# Fitting a nanobody to an EthD domain-containing protein

The starting design was a nanobody modelled against an EthD domain-containing protein from Sphingomonas, whose sequence here may cover only one domain.

Target: MIVVSVMYGPDARFDEDYYLATHMPLVRERWHGLLSDARVLKGLPAPDGAKPAYQIMAELTFPSPAELQQAMGGPHAAEIMADIANFTDARPVMQVSSLID

Starting nanobody: QVQLQESGGGLVQAGGSLRLSCAASGQTSRLTQMGWFRQAPGKEREFVALIRLSSGSTYYADSVQGRFTISRDNAETTVYLQMNSLKPEDTAVYYCAAFRFEIGPYLYAEVYWGQGTQVTVSS

This is the structural model for those sequences.
Amino acid sequence: MIVVSVMYGPDARFDEDYYLATHMPLVRERWHGLLSDARVLKGLPAPDGAKPAYQIMAELTFPSPAELQQAMGGPHAAEIMADIANFTDARPVMQVSSLID
Amino acid sequence: QVQLQESGGGLVQAGGSLRLSCAASGQTSRLTQMGWFRQAPGKEREFVALIRLSSGSTYYADSVQGRFTISRDNAETTVYLQMNSLKPEDTAVYYCAAFRFEIGPYLYAEVYWGQGTQVTVSS
């Protein structure tokens, strides 16, 4: 299992309604058959009110590196990346990890 | 650093044609795909057409399939959008976009945007 973590910093405008109603359904639809899971996490403030390191994180799970390569090499990665401008000015950090438990 | 310069927008009657061009300059050797997006007033920016620079494979939004053709000039990282049978609903600012996708410990995904060119289709 390969997990791509897509993480948006705390200080930028972020349109959660668009993200959940439009962007994430687009991702799941366009990469249908390539993704095995897609989850969205909202960062919580610290008990003292400090902002989280990331306000929104998506965890995109692929069965293997082959499906990730097909997703990024296919026609839909460009459409999905271009849609980011519709909900945030942030440039996400995107880390590739393997599932180890 | 990649810079994109669009040209070819304008006013045209319904049923007419326009040809947009987009020249990429700077560090273009790592670009993987180029394409066109559009934004009408009060609407989100939407996909129009894409071309993969390695293979020349093309992809289109359903709303333009059969009417628009994306092509490229291999010698000078330049893409074109031939827009035929234009309709009033094609009225928008058209943006060129260029993409760089690399998979490593981080997913490097970079998008570069042009400044946009207005296309207005009168009825």

The nanobody's CDR3 lay across target helix residues, including M72, A78 and M81, and reached the strand bearing M94 and V96. CDR2 met the target's G73 to P75 loop, while the framework leaned against target E79, A82 and N86. Numbering is sequential along each chain and follows no antibody scheme. However plausible, all structures and binding effects described here were computed, not measured.

## 1. Y106->L

Y106 in CDR3 rested against target Q95. Replacing it with leucine left predicted binding about the same, and the starting design was retained. Leucine also reached Q95, suggesting that this contact did not require an aromatic ring.

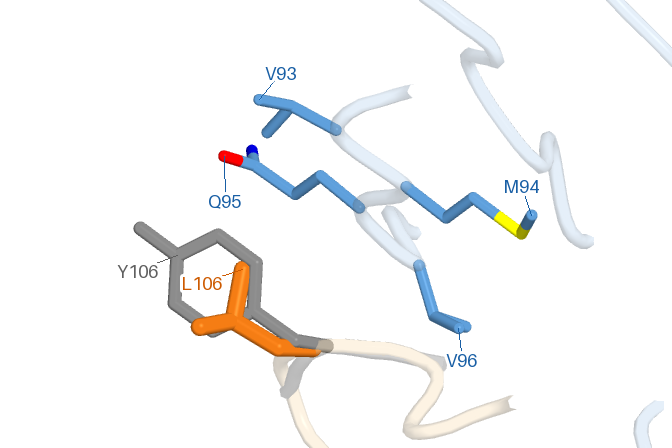
Y106->L near target Q95, with the old side chain gray, the new one orange and target residues blue. Dashes in these pictures mark polar contacts in a single prediction; the description keeps to bonds found in a majority of the models.

## 2. Q33->E + I103->L

Q33 in CDR1 grazed target M72, G73, G74 and A78, while I103 in CDR3 lay against target L68, Q69 and M72. The candidate was predicted to bind more tightly and became the best design so far.

L103 kept the same partners, E33 brushed G74 and A78, and binder R52 gained a hydrogen bond to the target's G74 backbone. That bond may have contributed, but this comparison could not divide the credit between the edits.

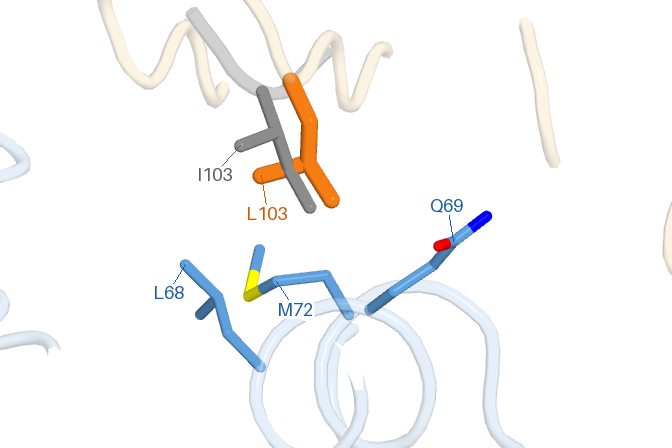
I103->L beside target L68, Q69 and M72.

## 3. Y59->R + F101->D

Y59 in CDR2 covered target P75, and F101 in CDR3 nestled among target M72, A77, A78 and M81. The modelled interface deteriorated sharply, and both edits were dropped. No reliable binding arrangement emerged. Burying aspartate among nonpolar side chains was probably costly, although the arginine may also have been responsible.

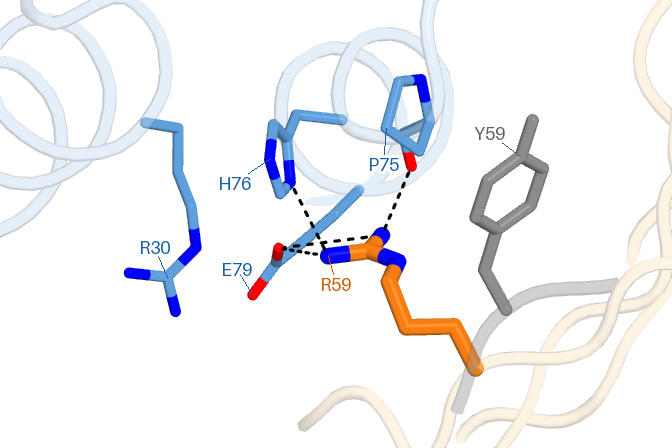
Y59->R with target R30, P75, H76 and E79.

## 4. E110->S

E110 in CDR3 formed a salt bridge with target R91. Serine was expected to hurt binding, so glutamate stayed. Short and uncharged, serine found no stable partner, and losing the charge pair was the likely cost.

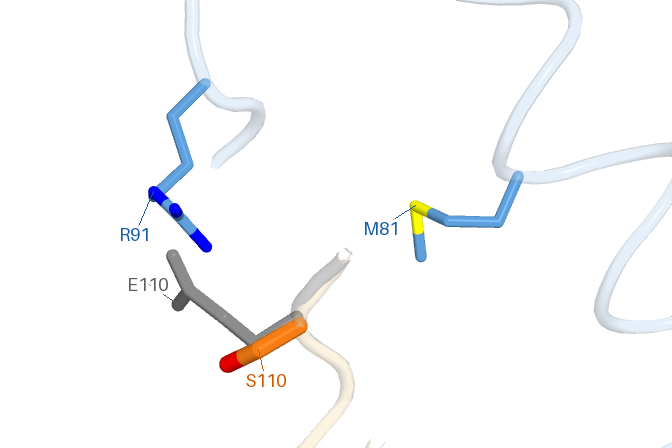
E110->S near target M81 and R91.

## 5. L107->W

L107 in CDR3 touched target M72 and M94, spanning helix and strand. With tryptophan, the candidate was predicted to bind more weakly and was set aside. The ring met target M72 and V96, while binder F37 lost target E79 and binder A109 lost M94. The extra bulk may have shifted the nanobody's seating.

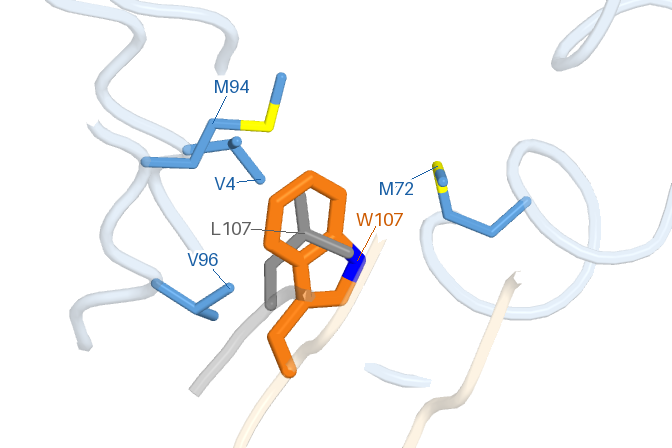
L107->W among target V4, M72, M94 and V96.

## 6. L50->M

L50 in CDR2 sat against target A78. Methionine was expected to hurt binding severely and was not kept. The nanobody could not be placed with confidence, leaving no contacts to explain the result. Since both side chains are hydrophobic, leucine's branched shape may have mattered.

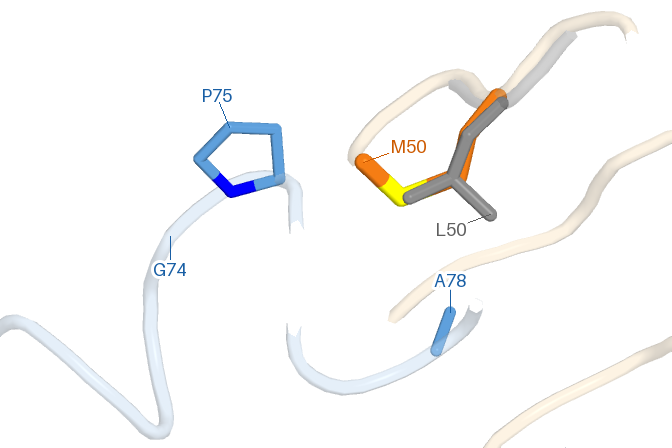
L50->M beside target G74, P75 and A78.

## 7. L103->P + Y108->G

Within CDR3, L103 contacted target L68, Q69 and M72, whereas Y108 only skimmed target R91. The modelled interface deteriorated, and the pair was discarded.

Neither new residue held a steady contact. Binder L107 picked up target V4 and V96, but binder A109 lost target M94. Proline restricts a backbone and glycine loosens it, so an altered loop shape may have compounded the loss of helix contacts.

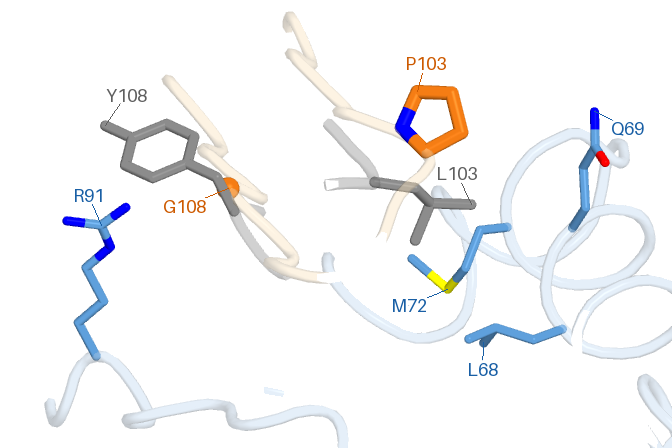
L103->P + Y108->G with target L68, Q69, M72 and R91.

## 8. L50->K + A109->G

Binder L50 touched target A78, and A109 in CDR3 fitted against target M81 and M94. Much weaker binding was predicted, so neither edit survived. The complex had no dependable geometry. Charge at a nonpolar contact, loss of leucine's shape or removal of alanine's methyl group could each have contributed.

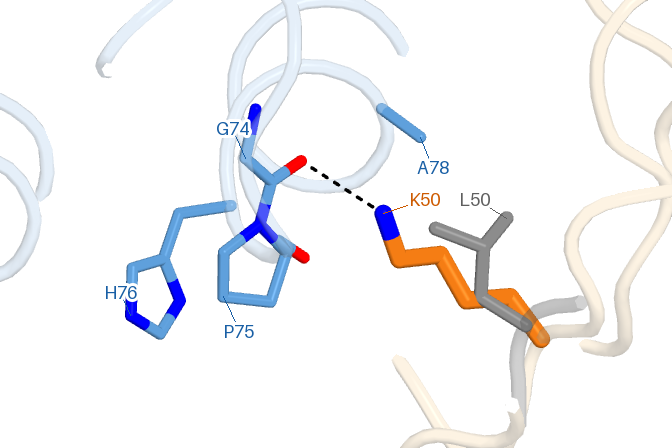
L50->K near target G74, P75, H76 and A78.

## 9. F99->W + E110->Y

F99 in CDR3 lay over target A78 and A82, while binder E110 paired with target R91. Together these edits were expected to hurt greatly, and they were abandoned. The nanobody's placement was uncertain. Tyrosine could not preserve the salt bridge, and tryptophan may have crowded the helix, though it was never tried alone.

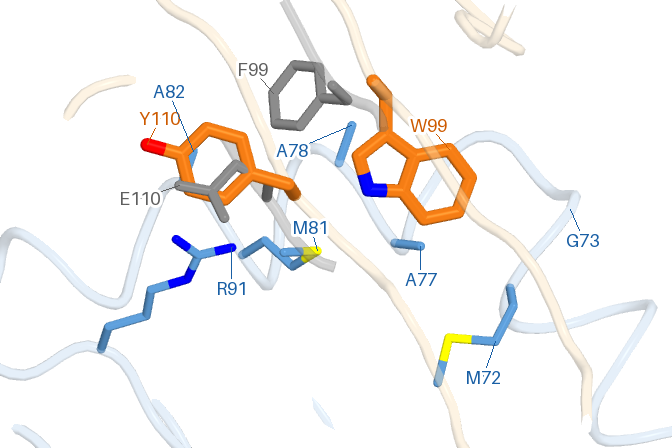
F99->W + E110->Y around target A78, M81, A82 and R91.

## 10. R52->Q

R52 in CDR2 formed hydrogen bonds with the target backbone at G73 and G74. The modelled interface improved with glutamine, making this the best design so far. Q52 preserved those bonds, and binder L50 gained contact with target P75. A shorter, neutral side chain apparently satisfied the backbone while letting its neighbour settle closer.

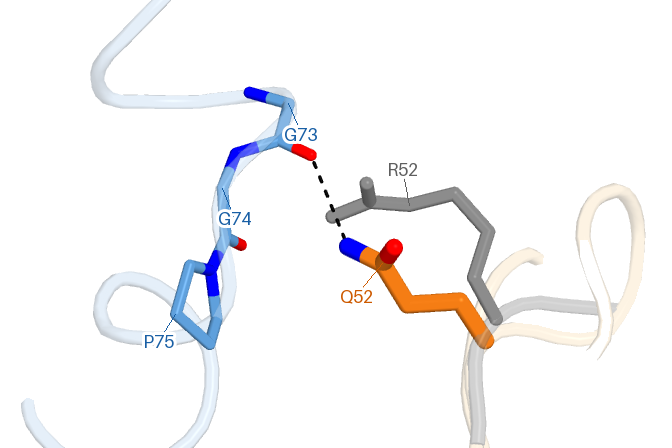
R52->Q beside target G73, G74 and P75.

## 11. L107->K

Binder L107 bridged target M72 and M94. The lysine candidate was predicted to bind far more weakly, and leucine remained. Lysine kept M94 but lost M72. Its hydrocarbon stem could still lie against a methionine, but its charged tip was probably ill suited to this nonpolar patch.

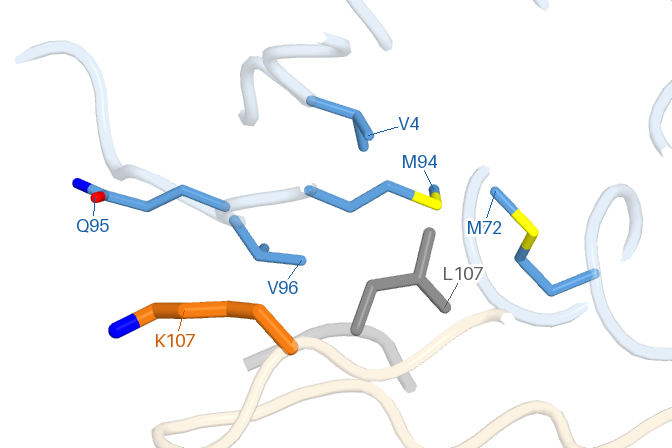
L107->K among target V4, M72, M94 and V96.

## 12. L107->E + A109->M

Binder L107 and A109 shared target M94, with the former also touching M72 and the latter M81. This pair made the modelled interface deteriorate badly and was rejected.

E107 only brushed target L68 and V96, while M109 met target M72, A77 and M81, so neither held M94. As with lysine, charge at position 107 was a plausible cause, but the larger residue at 109 could not be cleared of blame.

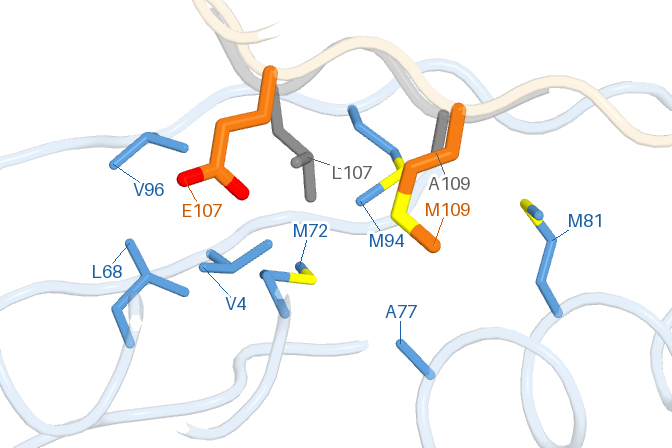
L107->E + A109->M with target M72, M81, M94 and V96.

## 13. P105->D

By this stage, P105 in CDR3 made only glancing contact with target V96. Aspartate was expected to help, and the candidate became the best design so far. D105 had no steady target partner, but binder L107 gained contact with V96. The benefit may have been indirect, with removal of the proline ring allowing the loop to adjust.

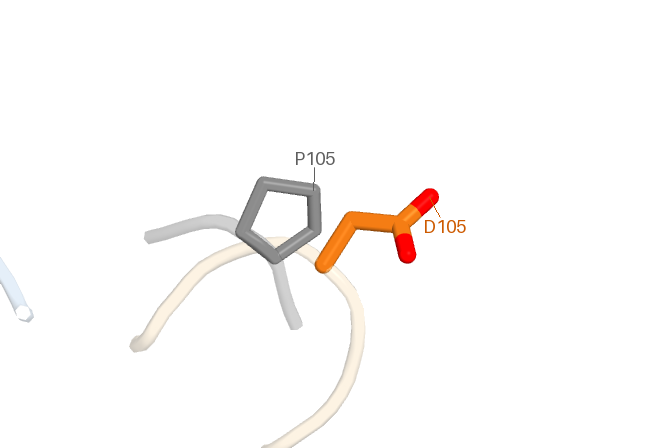
P105->D, with no target residue near enough to be drawn.

## 14. E33->Q

Binder E33 lightly touched target G74 and A78, and this edit restored the original glutamine. The reversal was predicted to bind more weakly, so E33 stayed. Q33 formed a hydrogen bond to the G74 backbone, so the contacts did not explain the decline. The comparison nevertheless supported a contribution from glutamate itself.

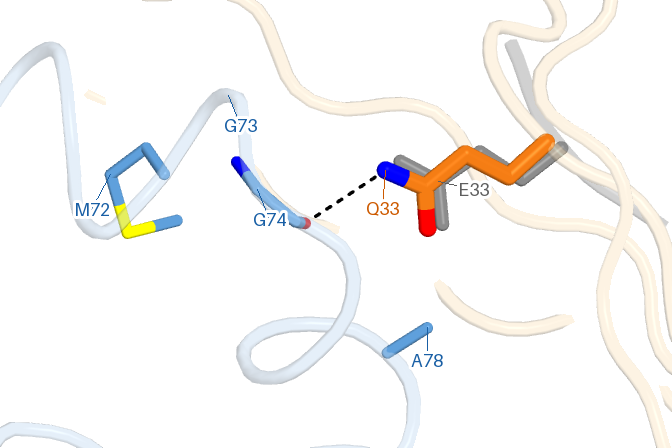
E33->Q near target M72, G73, G74 and A78.

## 15. F101->L

Binder F101 sat among target M72, A77, A78 and M81. With leucine the modelled interface was about as good, and the best design so far kept phenylalanine. Leucine lost M81 but retained the other partners, suggesting that a smaller hydrophobic group could do much the same job.

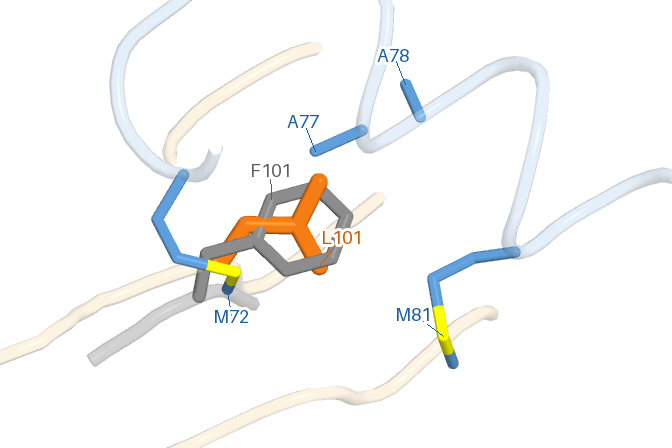
F101->L among target M72, A77, A78 and M81.

## 16. V111->F

V111 in CDR3 rested on target M81. Phenylalanine brought a large deterioration in the modelled interface and was not adopted. It made no lasting target contact, and the salt bridge between binder E110 and target R91 disappeared. The ring was probably too large for the site and disturbed the adjoining residue.

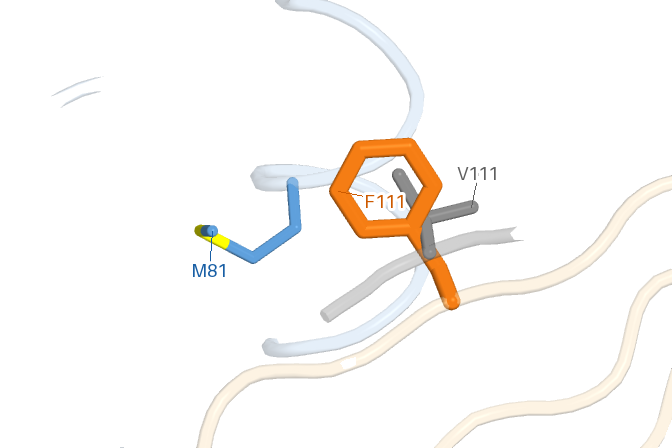
V111->F beside target M81.

## 17. Y59->L

Binder Y59 lay against target P75. Leucine was expected to hurt, so tyrosine was retained. L59 still reached P75, but binder L50 no longer did. Aromatic faces pair well with proline rings, and tyrosine may have held this target loop in a better position against CDR2.

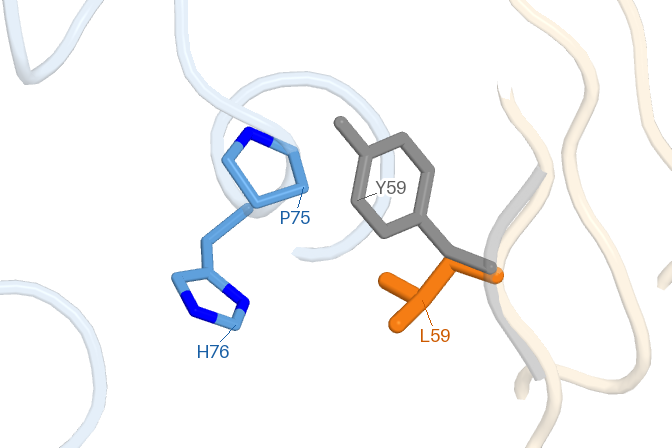
Y59->L near target P75 and H76.

## The resulting design and what the target wanted

The overall best was candidate 13, carrying Q33->E + R52->Q + I103->L + P105->D. It was predicted to bind much more tightly than the starting design, with moderate confidence in the modelled interface.

Final nanobody: QVQLQESGGGLVQAGGSLRLSCAASGQTSRLTEMGWFRQAPGKEREFVALIQLSSGSTYYADSVQGRFTISRDNAETTVYLQMNSLKPEDTAVYYCAAFRFELGDYLYAEVYWGQGTQVTVSS

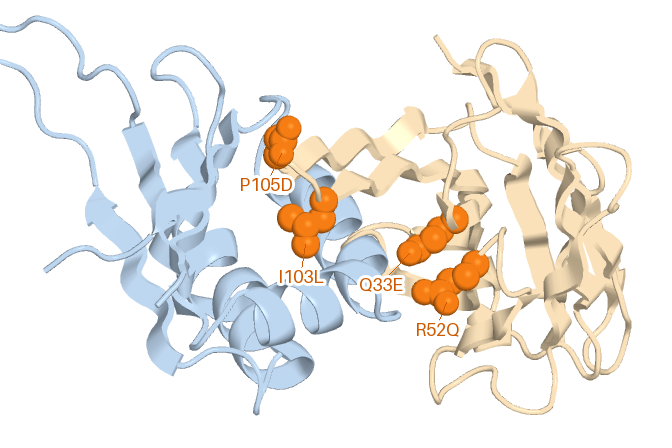
The final complex, with the target pale blue, the binder pale orange and side chains that differ from the start as orange spheres.

The predictions favored closely fitted hydrophobic side chains in CDR3. Binder F99, F101 and L103 covered the target's helical surface, with leucine also tolerated at 101. Binder L107, A109 and V111 met the patch formed by target M72, M81, M94 and V96, and E110 supplied a negative charge for target R91. Framework residues F37, E44, R45, F47 and W113 also made contact but were never varied.

Around the target's G73 to P75 loop, the predictions favored binder glutamate at 33, leucine at 50, a neutral hydrogen-bonding glutamine at 52 and tyrosine at 59. In CDR3, they preferred aspartate to proline at 105. They weighed against charge at 107, large rings at 107 or 111, loss of the salt bridge at 110, and even the seemingly mild exchange of leucine for methionine at 50.